# Redesigning a nanobody against a VapC toxin

The surface covered by this nanobody consisted of helical segments and adjoining loops, where nonpolar side chains lay beside polar groups. It belonged to a VapC family toxin from a type II toxin-antitoxin system of Sphingomonadales.

Target sequence: MSRVFDASAVLALLNNEKGAGKAASLIAGSSLSAVKAIEVQQKLIDVGMEAVAAETMLASLGLHITPFDAQQASIAASLRPIARQHRLSLADCACIALSRALQLPALSGDQAWKQISKEAGFTFDNVRR

Starting nanobody: EVKLVESGGGLVQPGGSLRLSCAASGSISDFVTIGWYRQTPGKQRDLVADIGMFGGTRYGDSVKGRFTISRDNTKNTVYLQMNSLKPEDTAVYYCYGIRLNSPPYWGQGTQVTVSS

Residues are numbered sequentially along each chain, without an antibody numbering scheme, and every replacement was in the binder. All structures and outcomes here are a structural model's predictions, plausible but untested by experiment.

## Trial 1

Serine 29 to leucine in CDR1 accompanied phenylalanine 54 to leucine and glycine 56 to asparagine in CDR2. Ser29 had grazed the target's Val47, Gly48 and Met49. Phe54 had packed against the target's Leu11, Asn15, Lys43, Leu44 and Val47, and both it and Gly56 had made backbone hydrogen bonds to Asn15.

The predicted effect on binding was strongly favorable, and this design became the running best. Leu29 packed on the target's Gly48 and Met49, while Leu54 lost only Leu44. Asn56 hydrogen-bonded to the backbone of the target's Asn16 and lay against Glu17. The new contacts at 29 and 56 may have supplied the gain, although neither was tested alone.

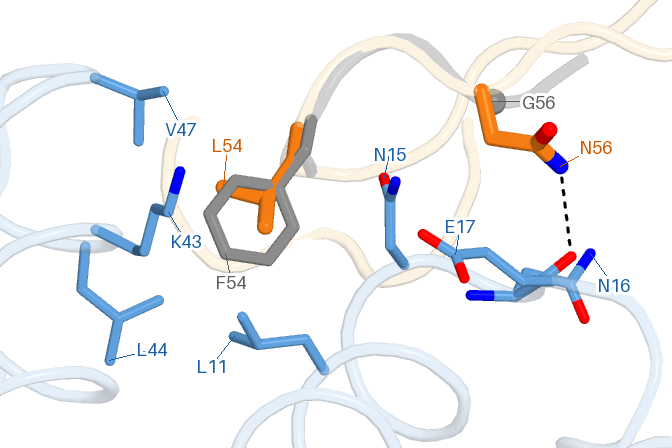
Phenylalanine 54 to leucine and glycine 56 to asparagine near the target's Leu11, Asn15, Asn16 and Glu17, with old side chains gray, new ones orange and target residues blue. Dashes in these pictures mark polar contacts in a single prediction; the text counts only contacts that most of the models share.

## Trial 2

Leucine 29 to tyrosine was paired with leucine 100 to arginine in CDR3. Leu29 had rested on the target's Gly48 and Met49, and Leu100 had brushed its Leu14, Met57 and Leu61.

Following these replacements, the binder was expected to bind far less tightly. Tyr29 hydrogen-bonded to the backbone of the target's Val47 and kept Met49, while Arg100 packed on Met57 and Leu61 and hydrogen-bonded to Ser60. These contacts did not explain the loss, though a charge on a nonpolar patch may have been costly.

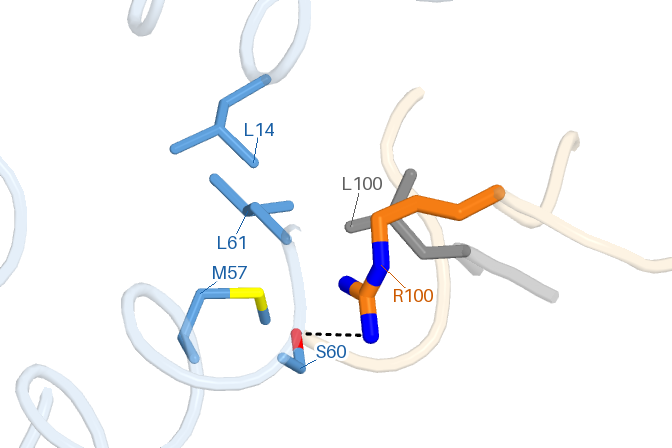
Leucine 100 to arginine beside the target's Leu14, Met57, Ser60 and Leu61.

## Trial 3

The replacements were leucine 29 to methionine, aspartate 30 to phenylalanine and leucine 54 to isoleucine. Leu29 had covered the target's Gly48 and Met49, Asp30 had skimmed Met49 and Met57, and Leu54 had contacted Leu11, Asn15, Lys43 and Val47.

The set seemed inconsequential for predicted binding and was not kept. Met29 preserved leucine's contacts, Phe30 packed on the target's Met49, Ala53 and Met57, and Ile54 exchanged Lys43 and Val47 for Leu44. Gains and losses may have cancelled.

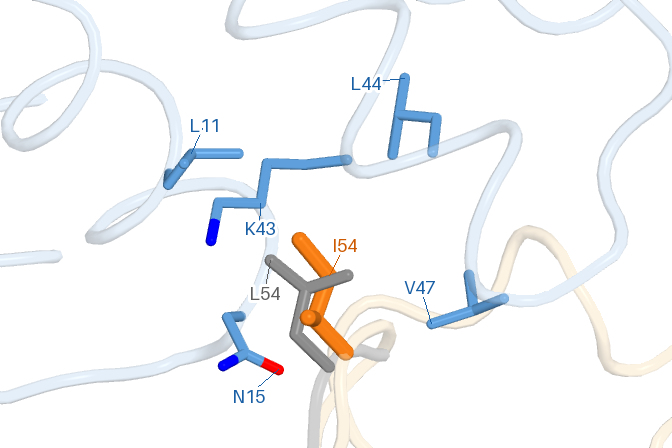
Leucine 54 to isoleucine among the target's Leu11, Asn15, Lys43, Leu44 and Val47.

## Trial 4

Aspartate 30 to serine joined aspartate 50 to proline and glycine 55 to threonine. The aspartates had made only glancing contacts, Asp30 with the target's Met49 and Met57 and Asp50 with its Asn16. Gly55 had formed a backbone hydrogen bond to the target's Asn15.

The modelled effect was severely unfavorable, and the binder could not be placed reliably. Proline restricts the backbone and threonine is less flexible than glycine, so either might have distorted CDR2.

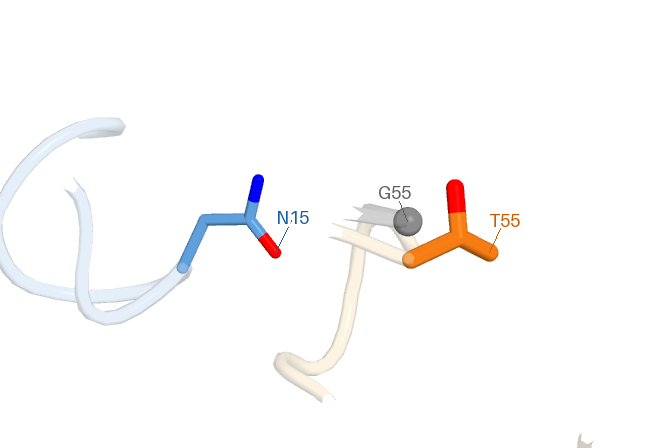
Glycine 55 to threonine next to the target's Asn15.

## Trial 5

This trial combined valine 32 to serine, threonine 33 to leucine and glycine 52 to threonine. These residues had, respectively, packed on the target's Leu14, packed on Asn16 and lightly touched Asn15.

Afterward, predicted binding was far weaker, with no dependable arrangement of the complex. Lost nonpolar contact at 32, or crowding at 33 or 52, could have been responsible.

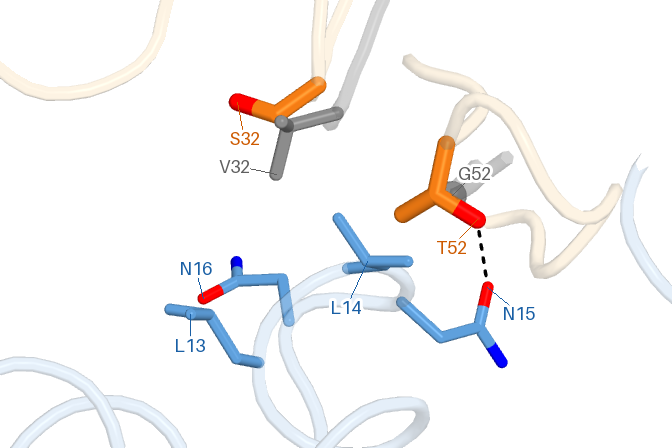
Valine 32 to serine and glycine 52 to threonine near the target's Leu14, Asn15 and Asn16.

## Trial 6

Glycine 52 to asparagine came with glycine 55 to serine. Both glycines had faced the target's Asn15, Gly52 loosely and Gly55 through a backbone hydrogen bond.

In the running best, this pair appeared highly unfavorable to modelled binding, and the binder's position became uncertain. Together with trials 4 and 5, this suggested that the loop benefited from glycine's small size or backbone freedom.

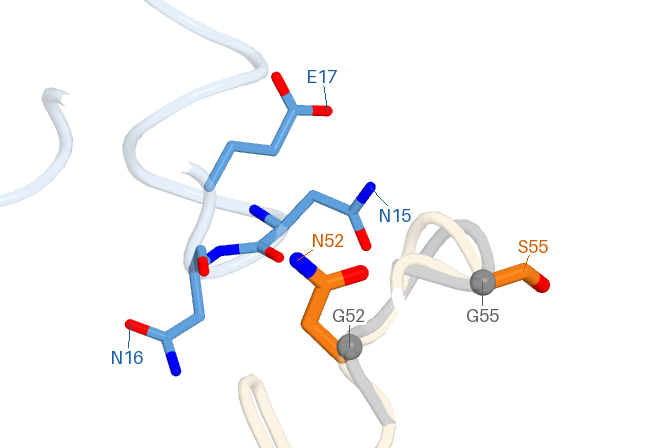
Glycine 52 to asparagine and glycine 55 to serine, laid onto the earlier pose near the target's Asn15, Asn16 and Glu17.

## Trial 7

Valine 32 to aspartate was combined with leucine 54 to glutamine. Val32 had rested on the target's Leu14, and Leu54 on its Leu11, Asn15, Lys43 and Val47.

The computed effect was strongly unfavorable, leaving no trustworthy pose. Both replacements put polar groups where hydrocarbon had met hydrocarbon, and stripping water from such groups was probably costly.

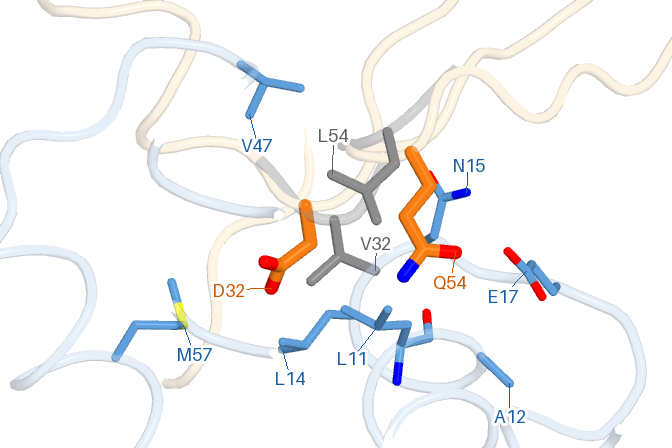
Valine 32 to aspartate and leucine 54 to glutamine, superimposed on the earlier pose near the target's Leu11, Leu14 and Val47.

## Trial 8

Methionine 53 to leucine accompanied serine 102 to glutamate. Met53 had packed on the target's Leu14 and made a backbone hydrogen bond to Asn15. Ser102 had no steady target contact.

With these replacements, the binder was predicted to bind more tightly and became the running best. Leu53 kept the hydrogen bond and packed instead on the target's Leu44, Met49 and Met57. Since Glu102 still made no lasting contact, this nonpolar packing was the likelier cause, though it was not isolated.

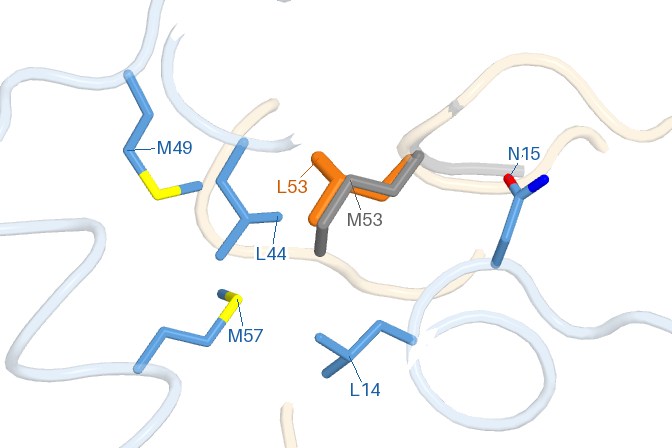
Methionine 53 to leucine among the target's Leu14, Asn15, Leu44, Met49 and Met57.

## Trial 9

The replacements were leucine 29 to tyrosine, valine 32 to alanine and asparagine 56 to arginine. Leu29 had contacted the target's Gly48 and Met49, and Val32 its Leu14. Asn56 had hydrogen-bonded to Asn15 and Asn16 and lain against Glu17.

The combination seemed unfavorable to predicted binding. Tyr29 added packing on the target's Val47 and a hydrogen bond to the Gly48 backbone, but Ala32 left Leu14 for Asn16, and Arg56 only grazed Asn15 and Glu17. The binder's residues 53 and 54 also lost some packing. These losses plausibly outweighed the gains.

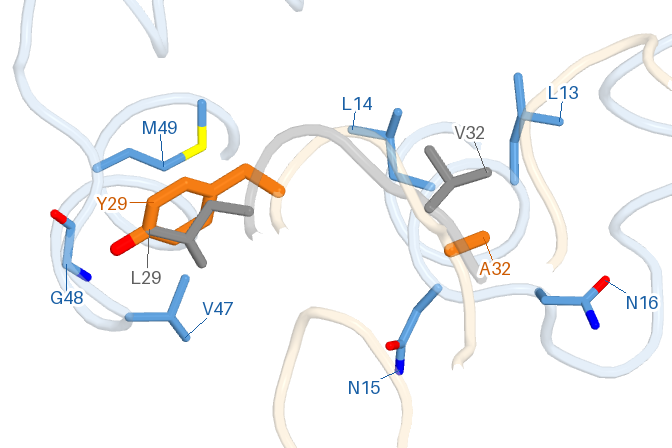
Leucine 29 to tyrosine and valine 32 to alanine near the target's Leu14, Asn16, Val47, Gly48 and Met49.

## Trial 10

Threonine 33 to alanine was paired with leucine 54 to phenylalanine. Thr33 had by then only brushed the target's Asn16, while Leu54 had packed on its Leu11, Asn15, Lys43 and Val47.

The predicted effect was favorable, making this the running best. Ala33 packed on the target's Asn16, and Phe54 regained Leu44. The binder's Leu53 shifted from Leu44, Met49 and Met57 to Val47, which Leu29 also reached, and Leu100 met the target's Leu13. A smaller residue at 33 may have allowed closer seating, but the credit could not be divided.

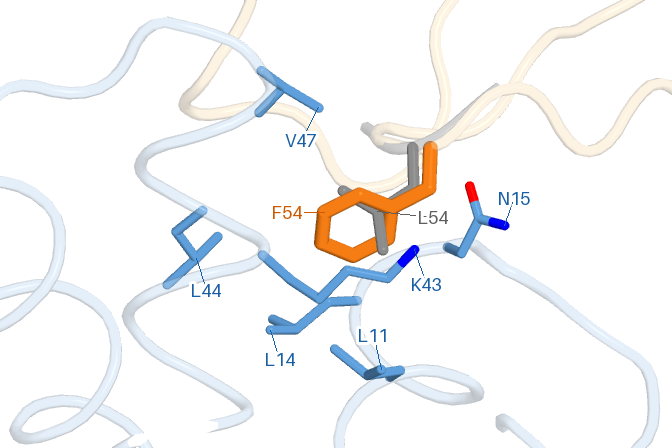
Leucine 54 to phenylalanine among the target's Leu11, Asn15, Lys43, Leu44 and Val47.

## Trial 11

Arginine 58 to asparagine came with leucine 100 to isoleucine. Arg58 had skimmed the target's Asn16, and Leu100 had packed on its Leu13.

Following these replacements, the binder was expected to bind about as tightly as the running best, which was retained. Asn58 and the binder's Asp50 hydrogen-bonded to the target's Asn16, and Ile100 added Leu61. The new bonds may merely have replaced bonds to water.

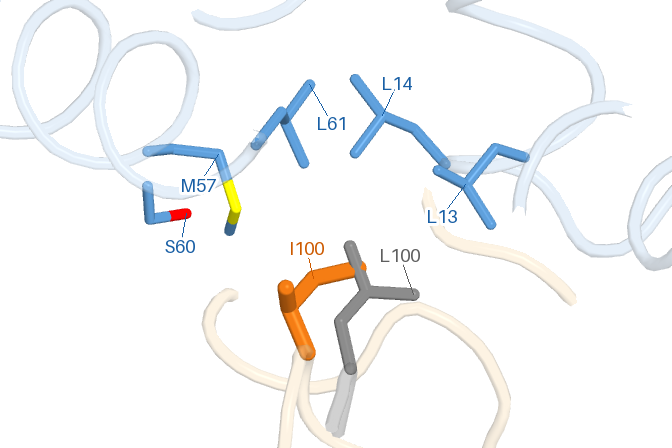
Leucine 100 to isoleucine beside the target's Leu13 and Leu61.

## Trial 12

This trial joined leucine 29 to arginine, asparagine 56 to aspartate and arginine 58 to leucine. Leu29 had covered the target's Val47, Gly48 and Met49. Asn56 had bonded to the Asn16 backbone and touched Glu17, and Arg58 had grazed Asn16.

The set appeared very unfavorable to computed binding, and no reliable complex emerged. Aspartate lacks asparagine's side-chain hydrogen-bond donor and might have repelled the target's Glu17, while Arg29 brought charge to a nonpolar contact.

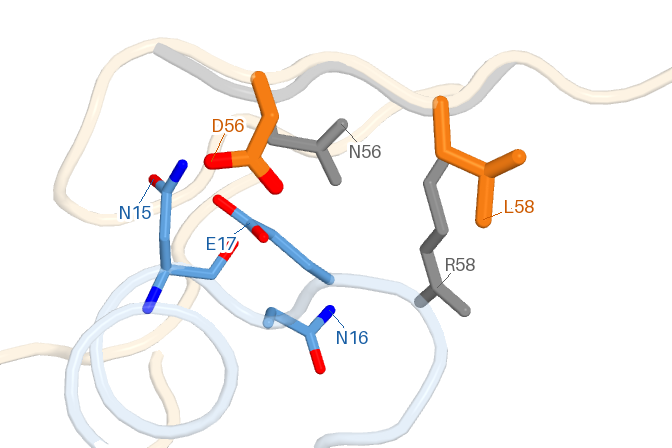
Asparagine 56 to aspartate and arginine 58 to leucine, laid onto the earlier pose near the target's Asn15, Asn16 and Glu17.

## Trial 13

Phenylalanine 54 to leucine accompanied asparagine 56 to isoleucine and leucine 100 to phenylalanine. Phe54 had spanned the target's Leu11, Asn15, Lys43, Leu44 and Val47. Asn56 had engaged its Asn16 and Glu17, and Leu100 its Leu13.

The modelled effect was strongly unfavorable. Leu54 kept the ring's contacts, and Phe100 added the target's Ile27 and Leu61. Ile56 packed on the target's Asn15 and Glu17 but lost the hydrogen bond to Asn16. That loss, or the bulk at 100, was a likelier cause than Leu54.

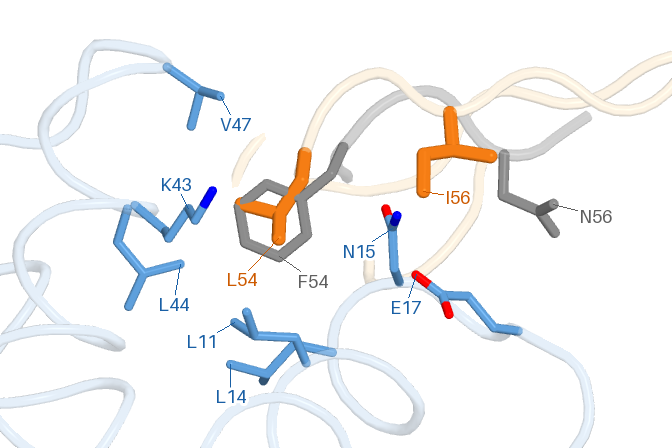
Phenylalanine 54 to leucine and asparagine 56 to isoleucine near the target's Leu11, Asn15, Glu17 and Val47.

## Trial 14

Phenylalanine 54 to leucine was paired with arginine 58 to asparagine. Phe54 had occupied the patch between the target's Leu11 and Val47, and Arg58 had lightly touched its Asn16.

After these replacements, predicted binding was about equal to that of the running best, which stood. Leu54 lost the target's Leu44, which the binder's Leu53 picked up, and Asn58 again bonded to the Asn16 backbone. Read with trial 11, this suggested that leucine and phenylalanine served similarly at 54.

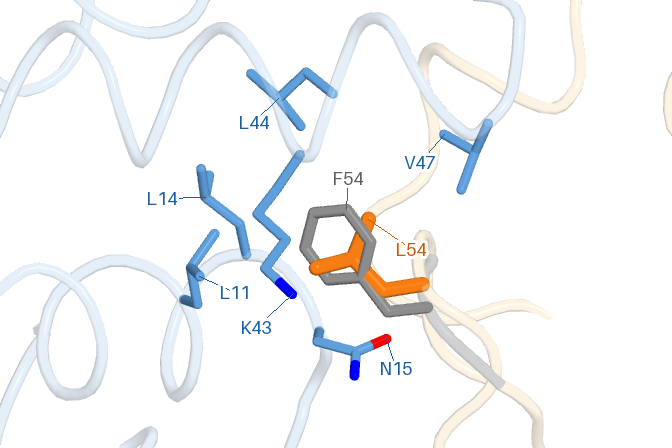
Phenylalanine 54 to leucine among the target's Leu11, Asn15, Lys43, Leu44 and Val47.

## Trial 15

The replacements were phenylalanine 54 to isoleucine and glycine 55 to tryptophan. Both old residues had made backbone hydrogen bonds to the target's Asn15, and Phe54 had also packed on Leu11, Lys43, Leu44 and Val47.

The pair seemed unfavorable to predicted binding. The hydrogen bonds survived and Trp55 reached the target's Val47, but Ile54 lost Leu11, Lys43 and Leu44. Because isoleucine was tolerated in trial 3, the bulky tryptophan may have disturbed the fit.

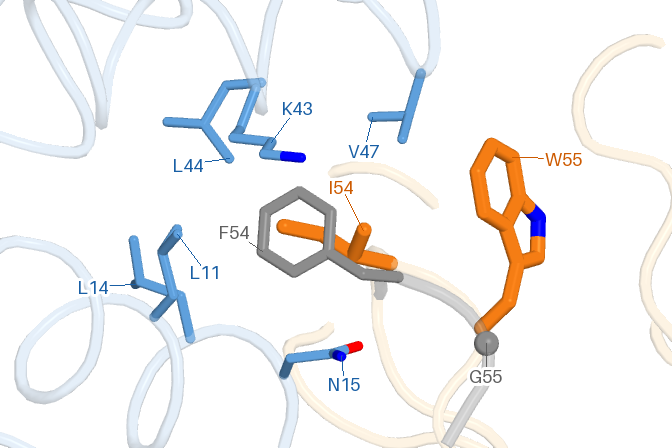
Phenylalanine 54 to isoleucine and glycine 55 to tryptophan near the target's Leu11, Asn15 and Val47.

## What the target favored

The best design overall came from trial 10. It differed from the start by Leu29, Ala33, Leu53, Asn56 and Glu102, and was predicted to bind far better, with a confidently modelled interface.

Final nanobody: EVKLVESGGGLVQPGGSLRLSCAASGSILDFVAIGWYRQTPGKQRDLVADIGLFGNTRYGDSVKGRFTISRDNTKNTVYLQMNSLKPEDTAVYYCYGIRLNEPPYWGQGTQVTVSS

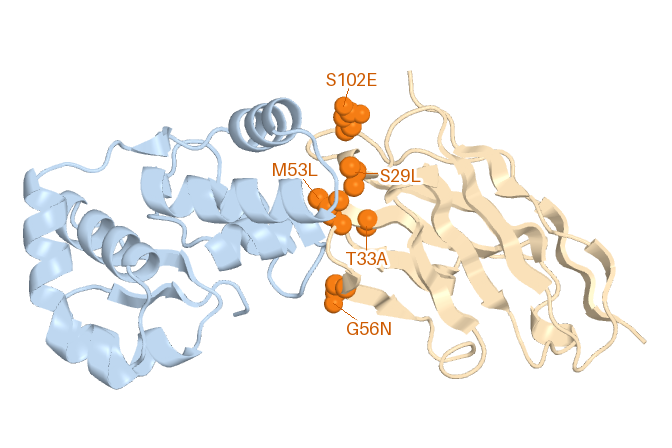
The final complex, with the target pale blue, the binder pale orange and side chains differing from the start as orange spheres.

The predictions favored a CDR2 whose backbone at 53 to 55 hydrogen-bonded to the target's Asn15, with leucine at 53 and phenylalanine or leucine at 54 covering the patch around Leu11 and Val47. The binder's Asn56 and framework Asn73 bonded to the target's backbone at Asn16 and Val47, respectively. Around them, the favored binder residues were nonpolar and modest in size: Leu29 on the target's Val47 to Met49, Val32 on Leu14, Ala33 on Asn16, and leucine or isoleucine at 100 on Leu13.

The predictions disfavored designs that replaced the binder's Gly52, Gly55, Val32 or Asn56, introduced polar side chains at 54, or put arginine or an aromatic ring at 29 or 100. These replacements were always tested in combination, so each warning remains an inference.